Client: The target is a DUF302 domain-containing protein from Actinomycetota.

Its sequence: MAFYKTVQKSLDDTRTAITESLKNSGFGILTEIDVSATIKSKIGVERDPLIILGACNPRLANDALNKDIGFALLMPCNVVLSEDGDGTKISIIDPHDLINDAEMQPLADEAAGLLKTALDKTE

The starting minibinder: SDSEEELIEFFIELLIDIFEEAEEETDNEGLKEYFRDQIDYLEDALENGYEDLEEILFKNSAFAIIFAKFFS

Modelled complex:
């Protein structure tokens, strides 16, 4: 499942807004992939704008890695920006979909809460 | 387009290989289940198609990173 919201901003303005909201919740952006631009540049195919941000809260990430290094394959958390009419749809992975380990549920709860707060505060 | 579809399928196959190796190597049952579920999803996407690229990328952080590195 995912948290998602559509805002009435351009994709670039939305990227700026969600980045600030994530920062305020303790999540920095480690990676940014402009998927539509990459596809156009490399194979000449046009598609609707699509950007993926990789968001990371370092303490929560370190806690997960200390439990099992295999969690590195699930990081950073994807934040997807895509067109939705004249606005931009923000989609954020729910950490509970990535973490099935019962001992890890408090970590998933904390990460989900912080990500949802960031999304809720992005207008 | 045919070119975009072929590119996506190449990365899906690559990602399946990565998750198969990861599933085999981890002793964490939750991660094994996650990797198996992702393999099943990706195999279904190859066989039956997918609705959009966003959904594939959304569920697979490794796909997004590998995609970016391949084109860097």
């Amino acid at each position: 499942m995912a948290f998602y919201k559509t805002v009435q901003k351009s994709l670039d303005d939305t990227r700026t807004a969600i980045t600030e909201s994530l920062k305020n919740s303790g999540f920095g952006i480690l990676t940014e992939i402009d998927v539509s631009a990459t596809i156009k540049s490399k194979i000449g195919v046009e598609r609707d704008p699509l950007i993926i941000l990789g968001a990371c809260n370092p303490r929560l990430a370190n806690d997960a890695l200390n439990k099992d290094i295999g969690f590195a394959l699930l990081m950073p958390c994807n934040v997807v920006l895509s067109e939705d009419g004249d606005g931009t749809k923000i989609s954020i992975i729910d950490p509970h979909d990535l973490i099935n380990d019962a001992e890890m549920q408090p970590l998933a709860d904390e990460a989900a809460g912080l990500l949802k707060t960031a999304l809720d505060k992005t207008e | 387009s045919d070119s975009e579809e072929e590119l996506i399928e190449f990365f899906i196959e690559l990602l399946i290989d990565i998750f198969e190796e990861a599933e085999e190597e981890t002793d964490n049952e939750g991660l094994k289940e996650y990797f198996r579920d992702q393999i099943d999803y990706l195999e279904d996407a190859l066989e039956n198609g997918y609705e959009d690229l966003e959904e594939i990328l959304f569920k697979n952080s490794a796909f997004a990173i590998i995609f970016a590195k391949f084109f860097s």

Consultant: Every structure and outcome here is a computed prediction, with nothing measured at the bench.

Client: The first round tries E33→L + F35→I in the binder's second helix. How does it fare?

Consultant: It is inferior to the start by the score, so the start remains the incumbent. One replacement removes a charge and the other trades an aromatic ring for a branched chain. Neither design can be placed reliably on the target, so contacts offer no explanation.

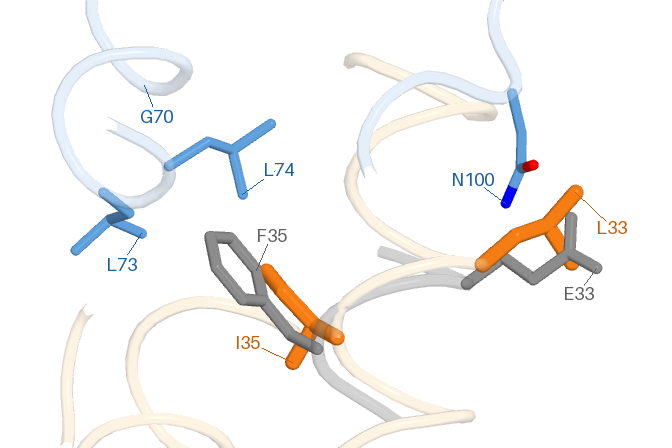
E33→L + F35→I with target G70, L73 and L74, showing old side chains in gray, new ones in orange and target residues in blue. Each close-up shows one of several predicted models, with close polar atoms joined by dashes; the text goes by what most predictions agree on, which may be fewer bonds.

Client: What about N28→H + A64→T, in a loop and helix 4?

Consultant: That pair is far superior by the score and becomes the incumbent. The binder now has a credible placement. Its H28 lies against target D68, F71 and D101 and hydrogen-bonds to E103, while its T64 meets target I33 and hydrogen-bonds to N78. Each combines packing with a polar bond, which plausibly fixes the orientation, though their contributions cannot be separated.

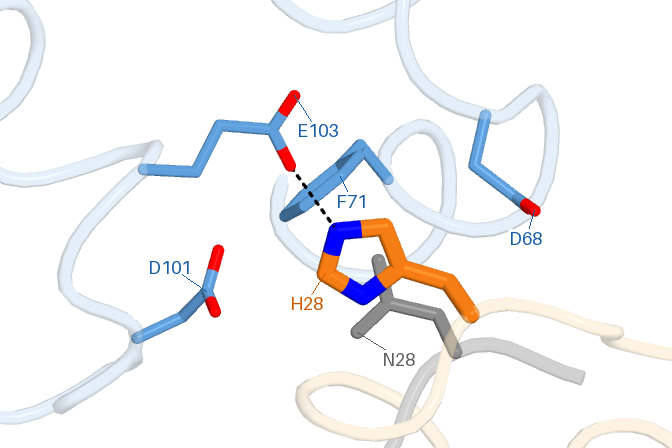
N28→H among target D68, F71, D101 and E103.

Client: And H28→N + F58→L, in that loop and helix 3?

Consultant: The result is inferior by the score, and neither stays. Binder N28 offers a hydrogen bond to target D101 in place of histidine's packing and bond to E103. Binder F58 touches target V35, L50 and I52, with a backbone bond to N78, whereas L58 sits against V80, S91, I92 and I93. The reduced loop contact may be the cost, but both sites change together.

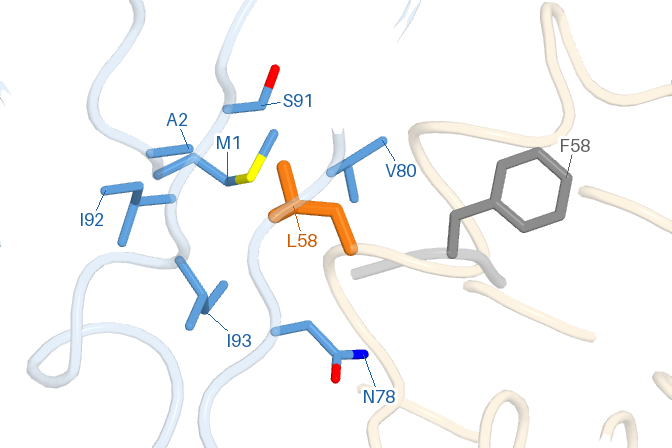
F58→L beside target V80, S91, I92 and I93.

Client: How does D27→K + F58→L do?

Consultant: By the score it is superior, and both carry forward. Binder loop residue 27 only grazes target D68 with either charge. Binder L58 again reaches the strand residues around target V80 and I93, while the binder's E4, L7 and L31 gain target I39, I43 and I99 respectively. Since leucine is shared with the previous round, losing H28 looks like the trouble there, although lysine near an acidic patch may also help here.

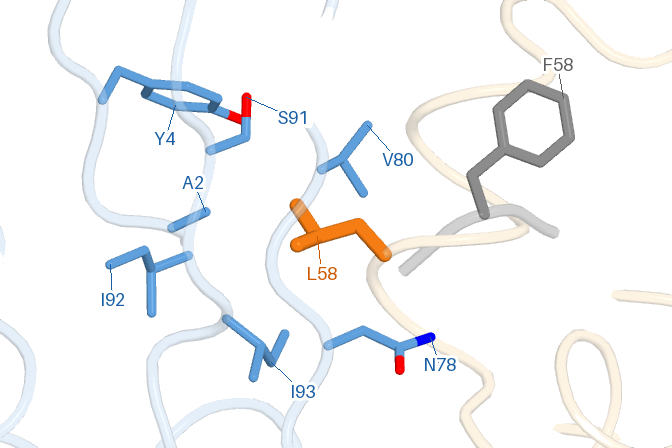
F58→L with target A2, N78, V80 and I93.

Client: What happens with H28→N + L58→F?

Consultant: Restoring those original residues is inferior by the score. Binder N28 touches target D68 and bonds to D101, but lacks the F71 and E103 contacts. Binder F58 shifts toward target L50 and I52, and helix 1 loses contacts with target I39 and I43. A new salt bridge from binder E54 to target K89 apparently fails to compensate. The incumbent keeps H28 and L58.

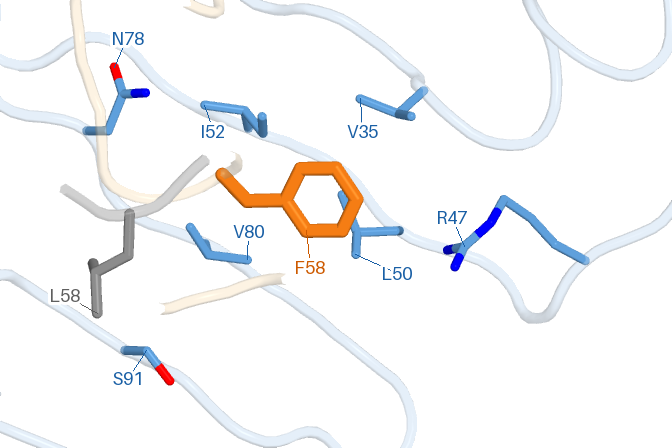
L58→F near target L50, I52, N78 and V80.

Client: Next is D2→S + L57→M, in helices 1 and 3.

Consultant: This design is superior by the score and takes over as incumbent. Binder position 2 has no lasting target contact either way. M57, like the leucine, rests on target V35 and I52 with a backbone hydrogen bond to N78, and binder T64 loses target I33. Flexible methionine might fit that hydrophobic surface more comfortably, but the contacts do not explain the gain.

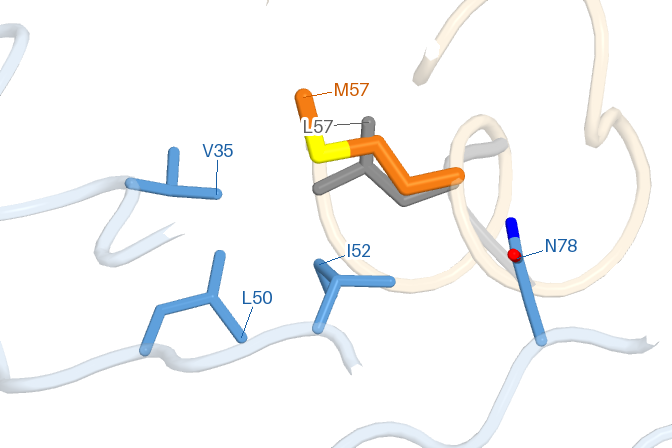
L57→M against target V35, L50, I52 and N78.

Client: What comes of H28→N + L31→Y, in the loop and helix 2?

Consultant: It is far inferior by the score and is dropped. The binder no longer has a dependable placement. In the incumbent, L31 nestles among target D68, G70, F71, L74 and I99. Tyrosine may be too bulky and polar for that niche, and the neighboring histidine, with its bond to target E103, disappears at the same time.

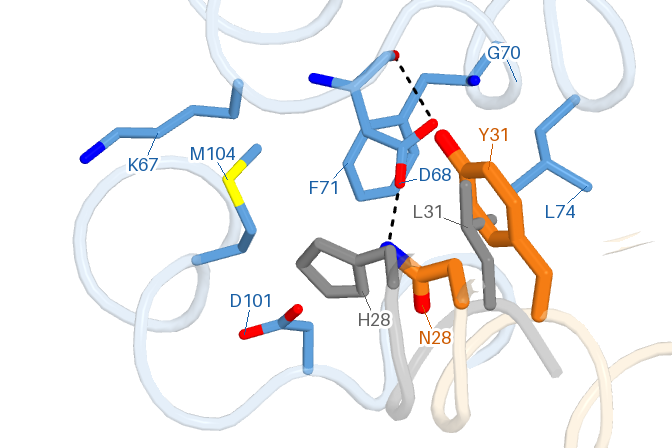
H28→N + L31→Y with target D68, G70, F71 and L74.

Client: And F35→H + T64→S, in helices 2 and 4?

Consultant: Far inferior by the score, so the incumbent stands. Binder F35 covers target L73 and L74, while the more polar histidine reaches only L73. Binder S64 keeps the hydrogen bond to target N78 but, lacking threonine's methyl group, loses I52. The binder loop also loses its bonds to target D68 and E103. Thinner hydrophobic packing at both sites is a likely cause.

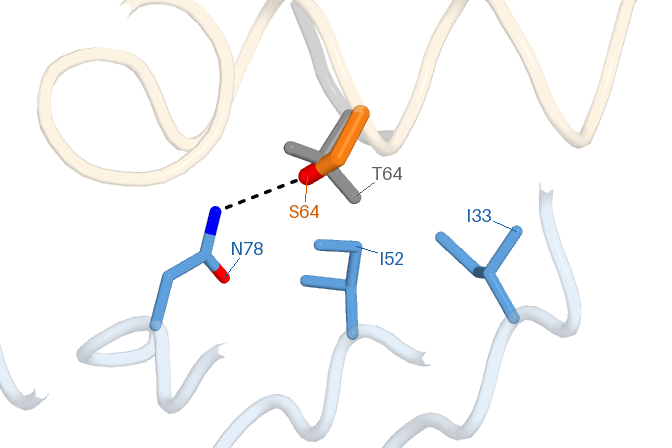
T64→S beside target I33, I52 and N78.

Client: How about I18→F + A62→I, in helices 1 and 4?

Consultant: The score rates this far inferior, and neither is kept. Binder F18 touches target L73 as isoleucine does, and I62 presses on that same leucine, which alanine only skims. However, binder F19 loses L73, and T26 and H28 lose their hydrogen bonds to target D68 and E103. Extra bulk around L73 may push the loop out of position.

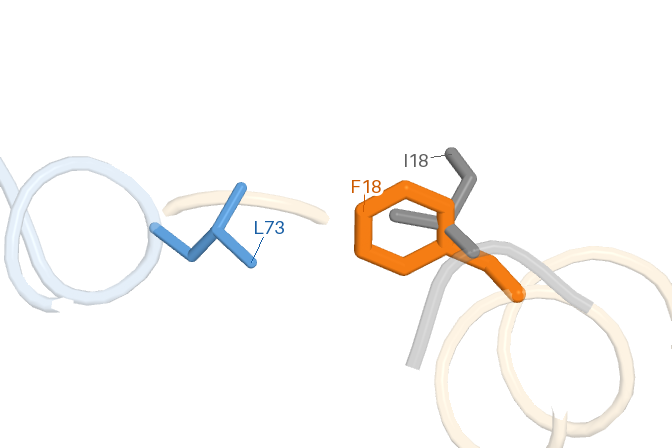
I18→F next to target L73.

Client: What does A62→W + F71→E do, both in the binder's helix 4?

Consultant: It proves inferior by the score and is set aside. Binder W62 contacts target L73 and hydrogen-bonds to the backbone of A72 and M75. The binder's F71, though, lies along target T38 and K42, whereas glutamate hardly reaches K42. An opposite charge seems a poor substitute for that ring, although the tryptophan could share the blame.

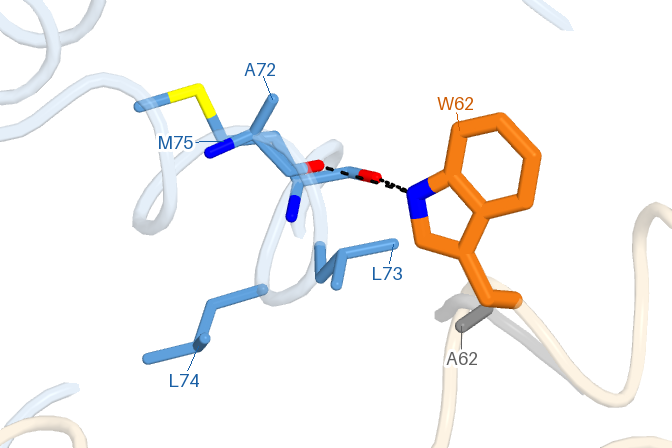
A62→W with target A72, L73, L74 and M75.

Client: And F19→Y + E54→M, in helices 1 and 3?

Consultant: That round is inferior by the score, leaving the incumbent in place. Binder Y19 retains target L73, and M54 adds target L50 to the V80 contact that glutamate makes. Both replacements alter polarity, but packing is preserved or extended, so the contacts leave this decline unexplained.

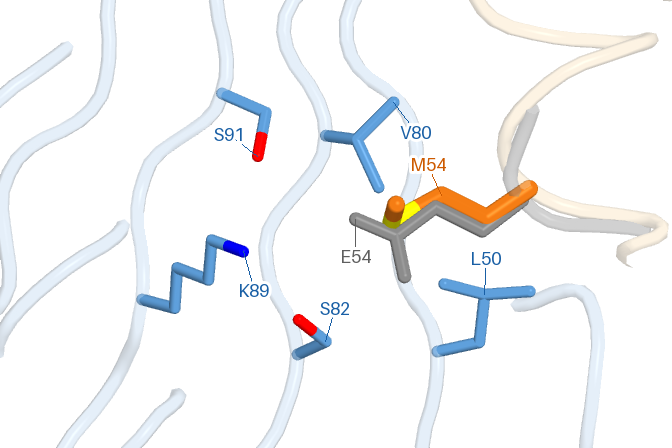
E54→M near target L50, V80 and K89.

Client: Where does A22→M + F71→Y land, in helices 1 and 4?

Consultant: It comes out far inferior by the score and is discarded. Binder Y71 preserves the ring's contacts with target T38 and K42. M22 leans on target L73, which alanine scarcely reaches, while binder I18 and F19 lose that leucine and T26 loses its bond to target D68. The longer side chain probably displaces its own neighbors.

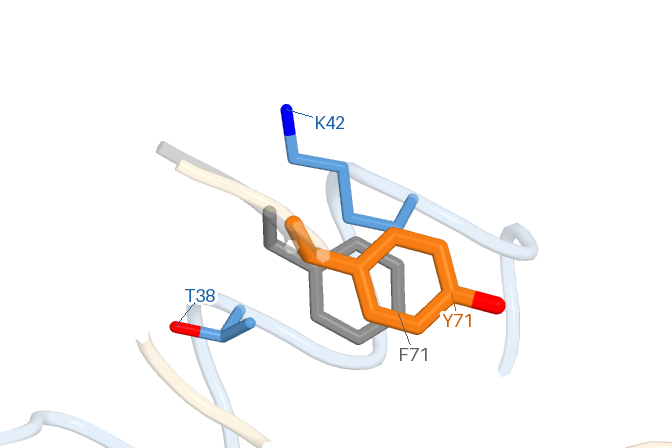
F71→Y alongside target T38 and K42.

Client: What about A22→I + L31→A, in helices 1 and 2?

Consultant: By the score this is far inferior, and the incumbent holds. No trustworthy arrangement of the complex emerges. Alanine is presumably too short to fill leucine's niche by target F71, L74 and I99, while isoleucine may crowd target L73. Either could be responsible.

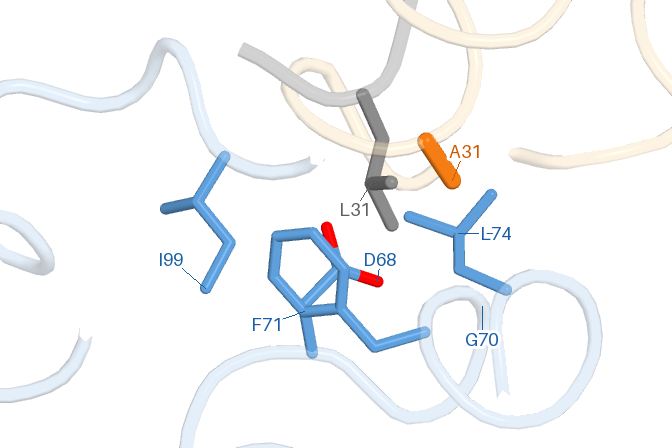
L31→A among target D68, G70, F71, L74 and I99.

Client: Then E4→R + K59→M, in helices 1 and 3?

Consultant: The pair is far inferior by the score and goes no further. Binder E4 touches target I39 and forms a salt bridge with R47. Arginine instead puts a positive charge close to that positive residue. Binder M59 makes fuller contact with target I93 than lysine does, so turning attraction into repulsion at position 4 is the likelier cause.

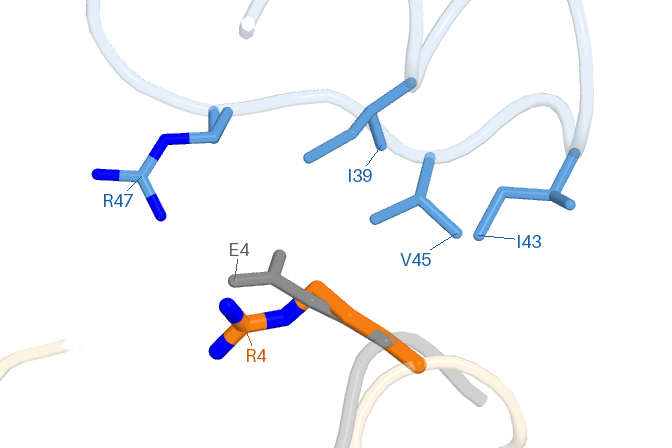
E4→R with target I39, I43, V45 and R47.

Client: How does E4→F + F71→Y compare?

Consultant: It is inferior to the incumbent by the score, so neither is adopted. Binder F4 lies against target I39 and I43 but cannot form the salt bridge to R47. Binder Y71 keeps target T38 and K42 and adds a backbone hydrogen bond to K42. My inference is that added hydrophobic contact does not repay the lost charge pair.

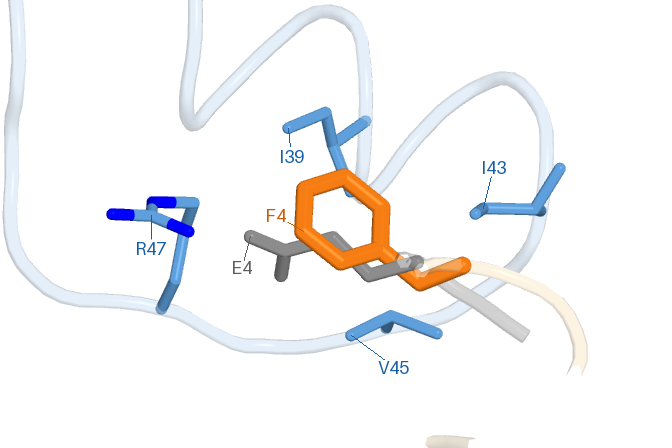
E4→F beside target I39, I43 and R47.

Client: And L58→F + F67→Y, in helices 3 and 4?

Consultant: Far inferior by the score, and both are rejected. Here binder F58 keeps all of leucine's partners and adds target A2. Binder F67 sits against target I33, V35, T38 and I39, but tyrosine only brushes V35 and I39. That largely nonpolar patch may have no place for a hydroxyl, though the larger residue at 58 could also contribute.

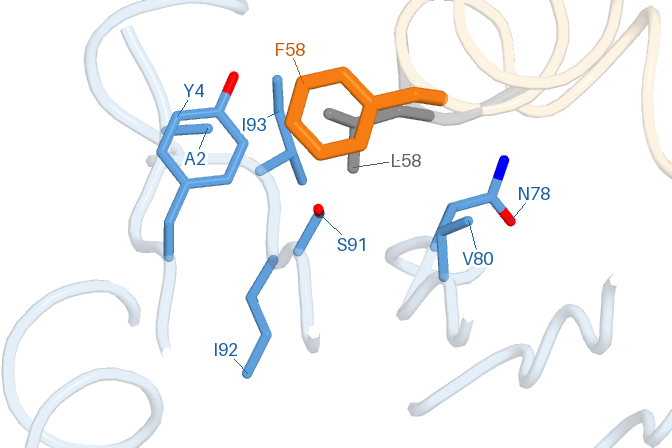
L58→F with target A2, V80, S91, I92 and I93.

Client: What is the result of F19→Y + S61→P, in helices 1 and 4?

Consultant: It is superior by the score, and both enter the incumbent. Binder S61 hydrogen-bonds to the backbone of target L74 and P76 and touches M75 and P76. Proline gives up those bonds and rests on L74 and M75. Binder A62 now settles against target L73, while Y19 has no persistent target contact. Proline may suit this nonpolar surface and stiffen the beginning of helix 4. Since F19→Y also appears in an inferior design, proline is the more plausible source of the gain.

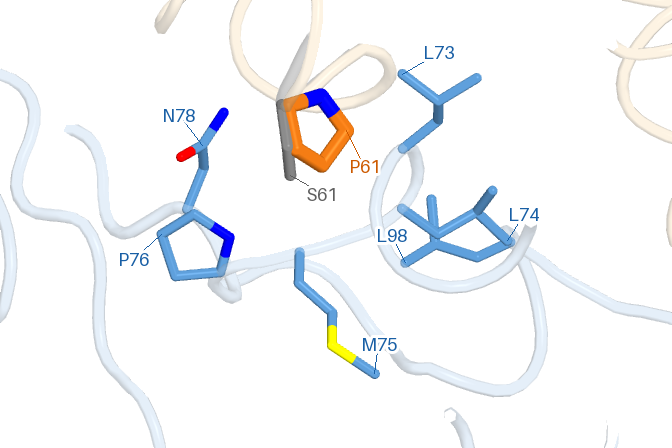
S61→P against target L73, L74, M75 and P76.

Client: How about E23→Y + Y50→D, in helix 1 and a loop?

Consultant: The score is essentially level, and the incumbent stays. Neither binder position engages the target consistently, before or after, which probably explains the indifference. Binder L31 loses its contact with target I99 at no evident cost.

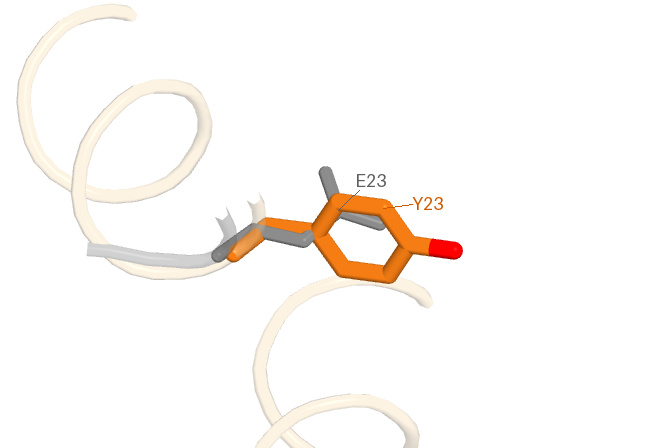
E23→Y, with no target residue near enough to draw.

Client: And L7→M + L53→H, in helices 1 and 3?

Consultant: That design is far inferior by the score and is not retained. Binder residue 7 moves from target I43 to I39. Binder L53 lightly borders target V35, I39, R47 and L50, whereas histidine only skirts R47. Meanwhile binder F67 loses target V35 and I39, and A62 loses L73. The damage may therefore be indirect, through disturbed packing around F67.

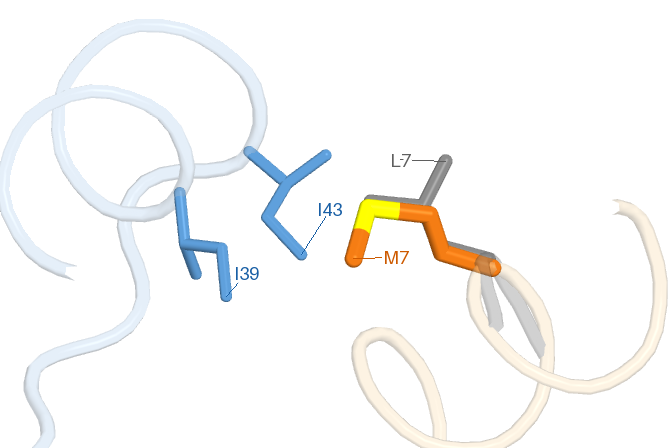
L7→M near target I39 and I43.

Client: Which design is best overall?

Consultant: The incumbent carrying D2→S + F19→Y + D27→K + N28→H + L57→M + F58→L + S61→P + A64→T. It is far superior to the start by the score, and its interface is predicted with confidence.

Its sequence: SSSEEELIEFFIELLIDIYEEAEEETKHEGLKEYFRDQIDYLEDALENGYEDLEEIMLKNPAFTIIFAKFFS

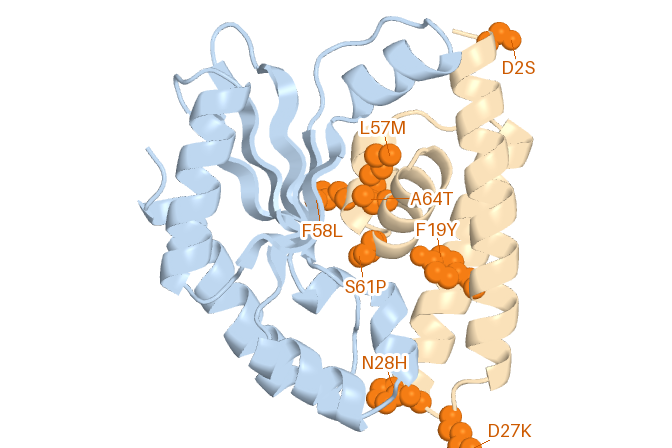
The whole final complex, with the target pale blue, the binder pale orange and side chains that differ from the start as orange spheres.

Client: So what does this target want from a binder?

Consultant: The predictions favor closely fitted hydrophobic side chains supported by a few polar anchors. Because replacements come in pairs, the preferences at single positions are inferences.

The binder's anchors are an acidic E4 facing target R47, T26 and H28 bonding to target D68 and E103, and T64, which both bonds to target N78 and touches I52.

For packing, the predictions favor a medium-sized L31 in the niche by target F71 and L74, and an aromatic F35 over target L73 and L74. Aliphatic M57 and L58 cover the target's strands around I52, V80 and I93, and a compact P61 meets target L74 and M75. The binder's F67 and F71 lay nonpolar rings along the target from I33 to K42, with binder L7 against target I43.

They disfavor extra bulk at binder positions 18, 22 and 62 around target L73, a positive charge at 4, and a much larger or smaller residue at 31. Designs also fare worse when they lose H28 or put more polar side chains at 35, 53, 67 or 71. An added contact seems to be worth little when it dislodges the packing and hydrogen bonds already in place.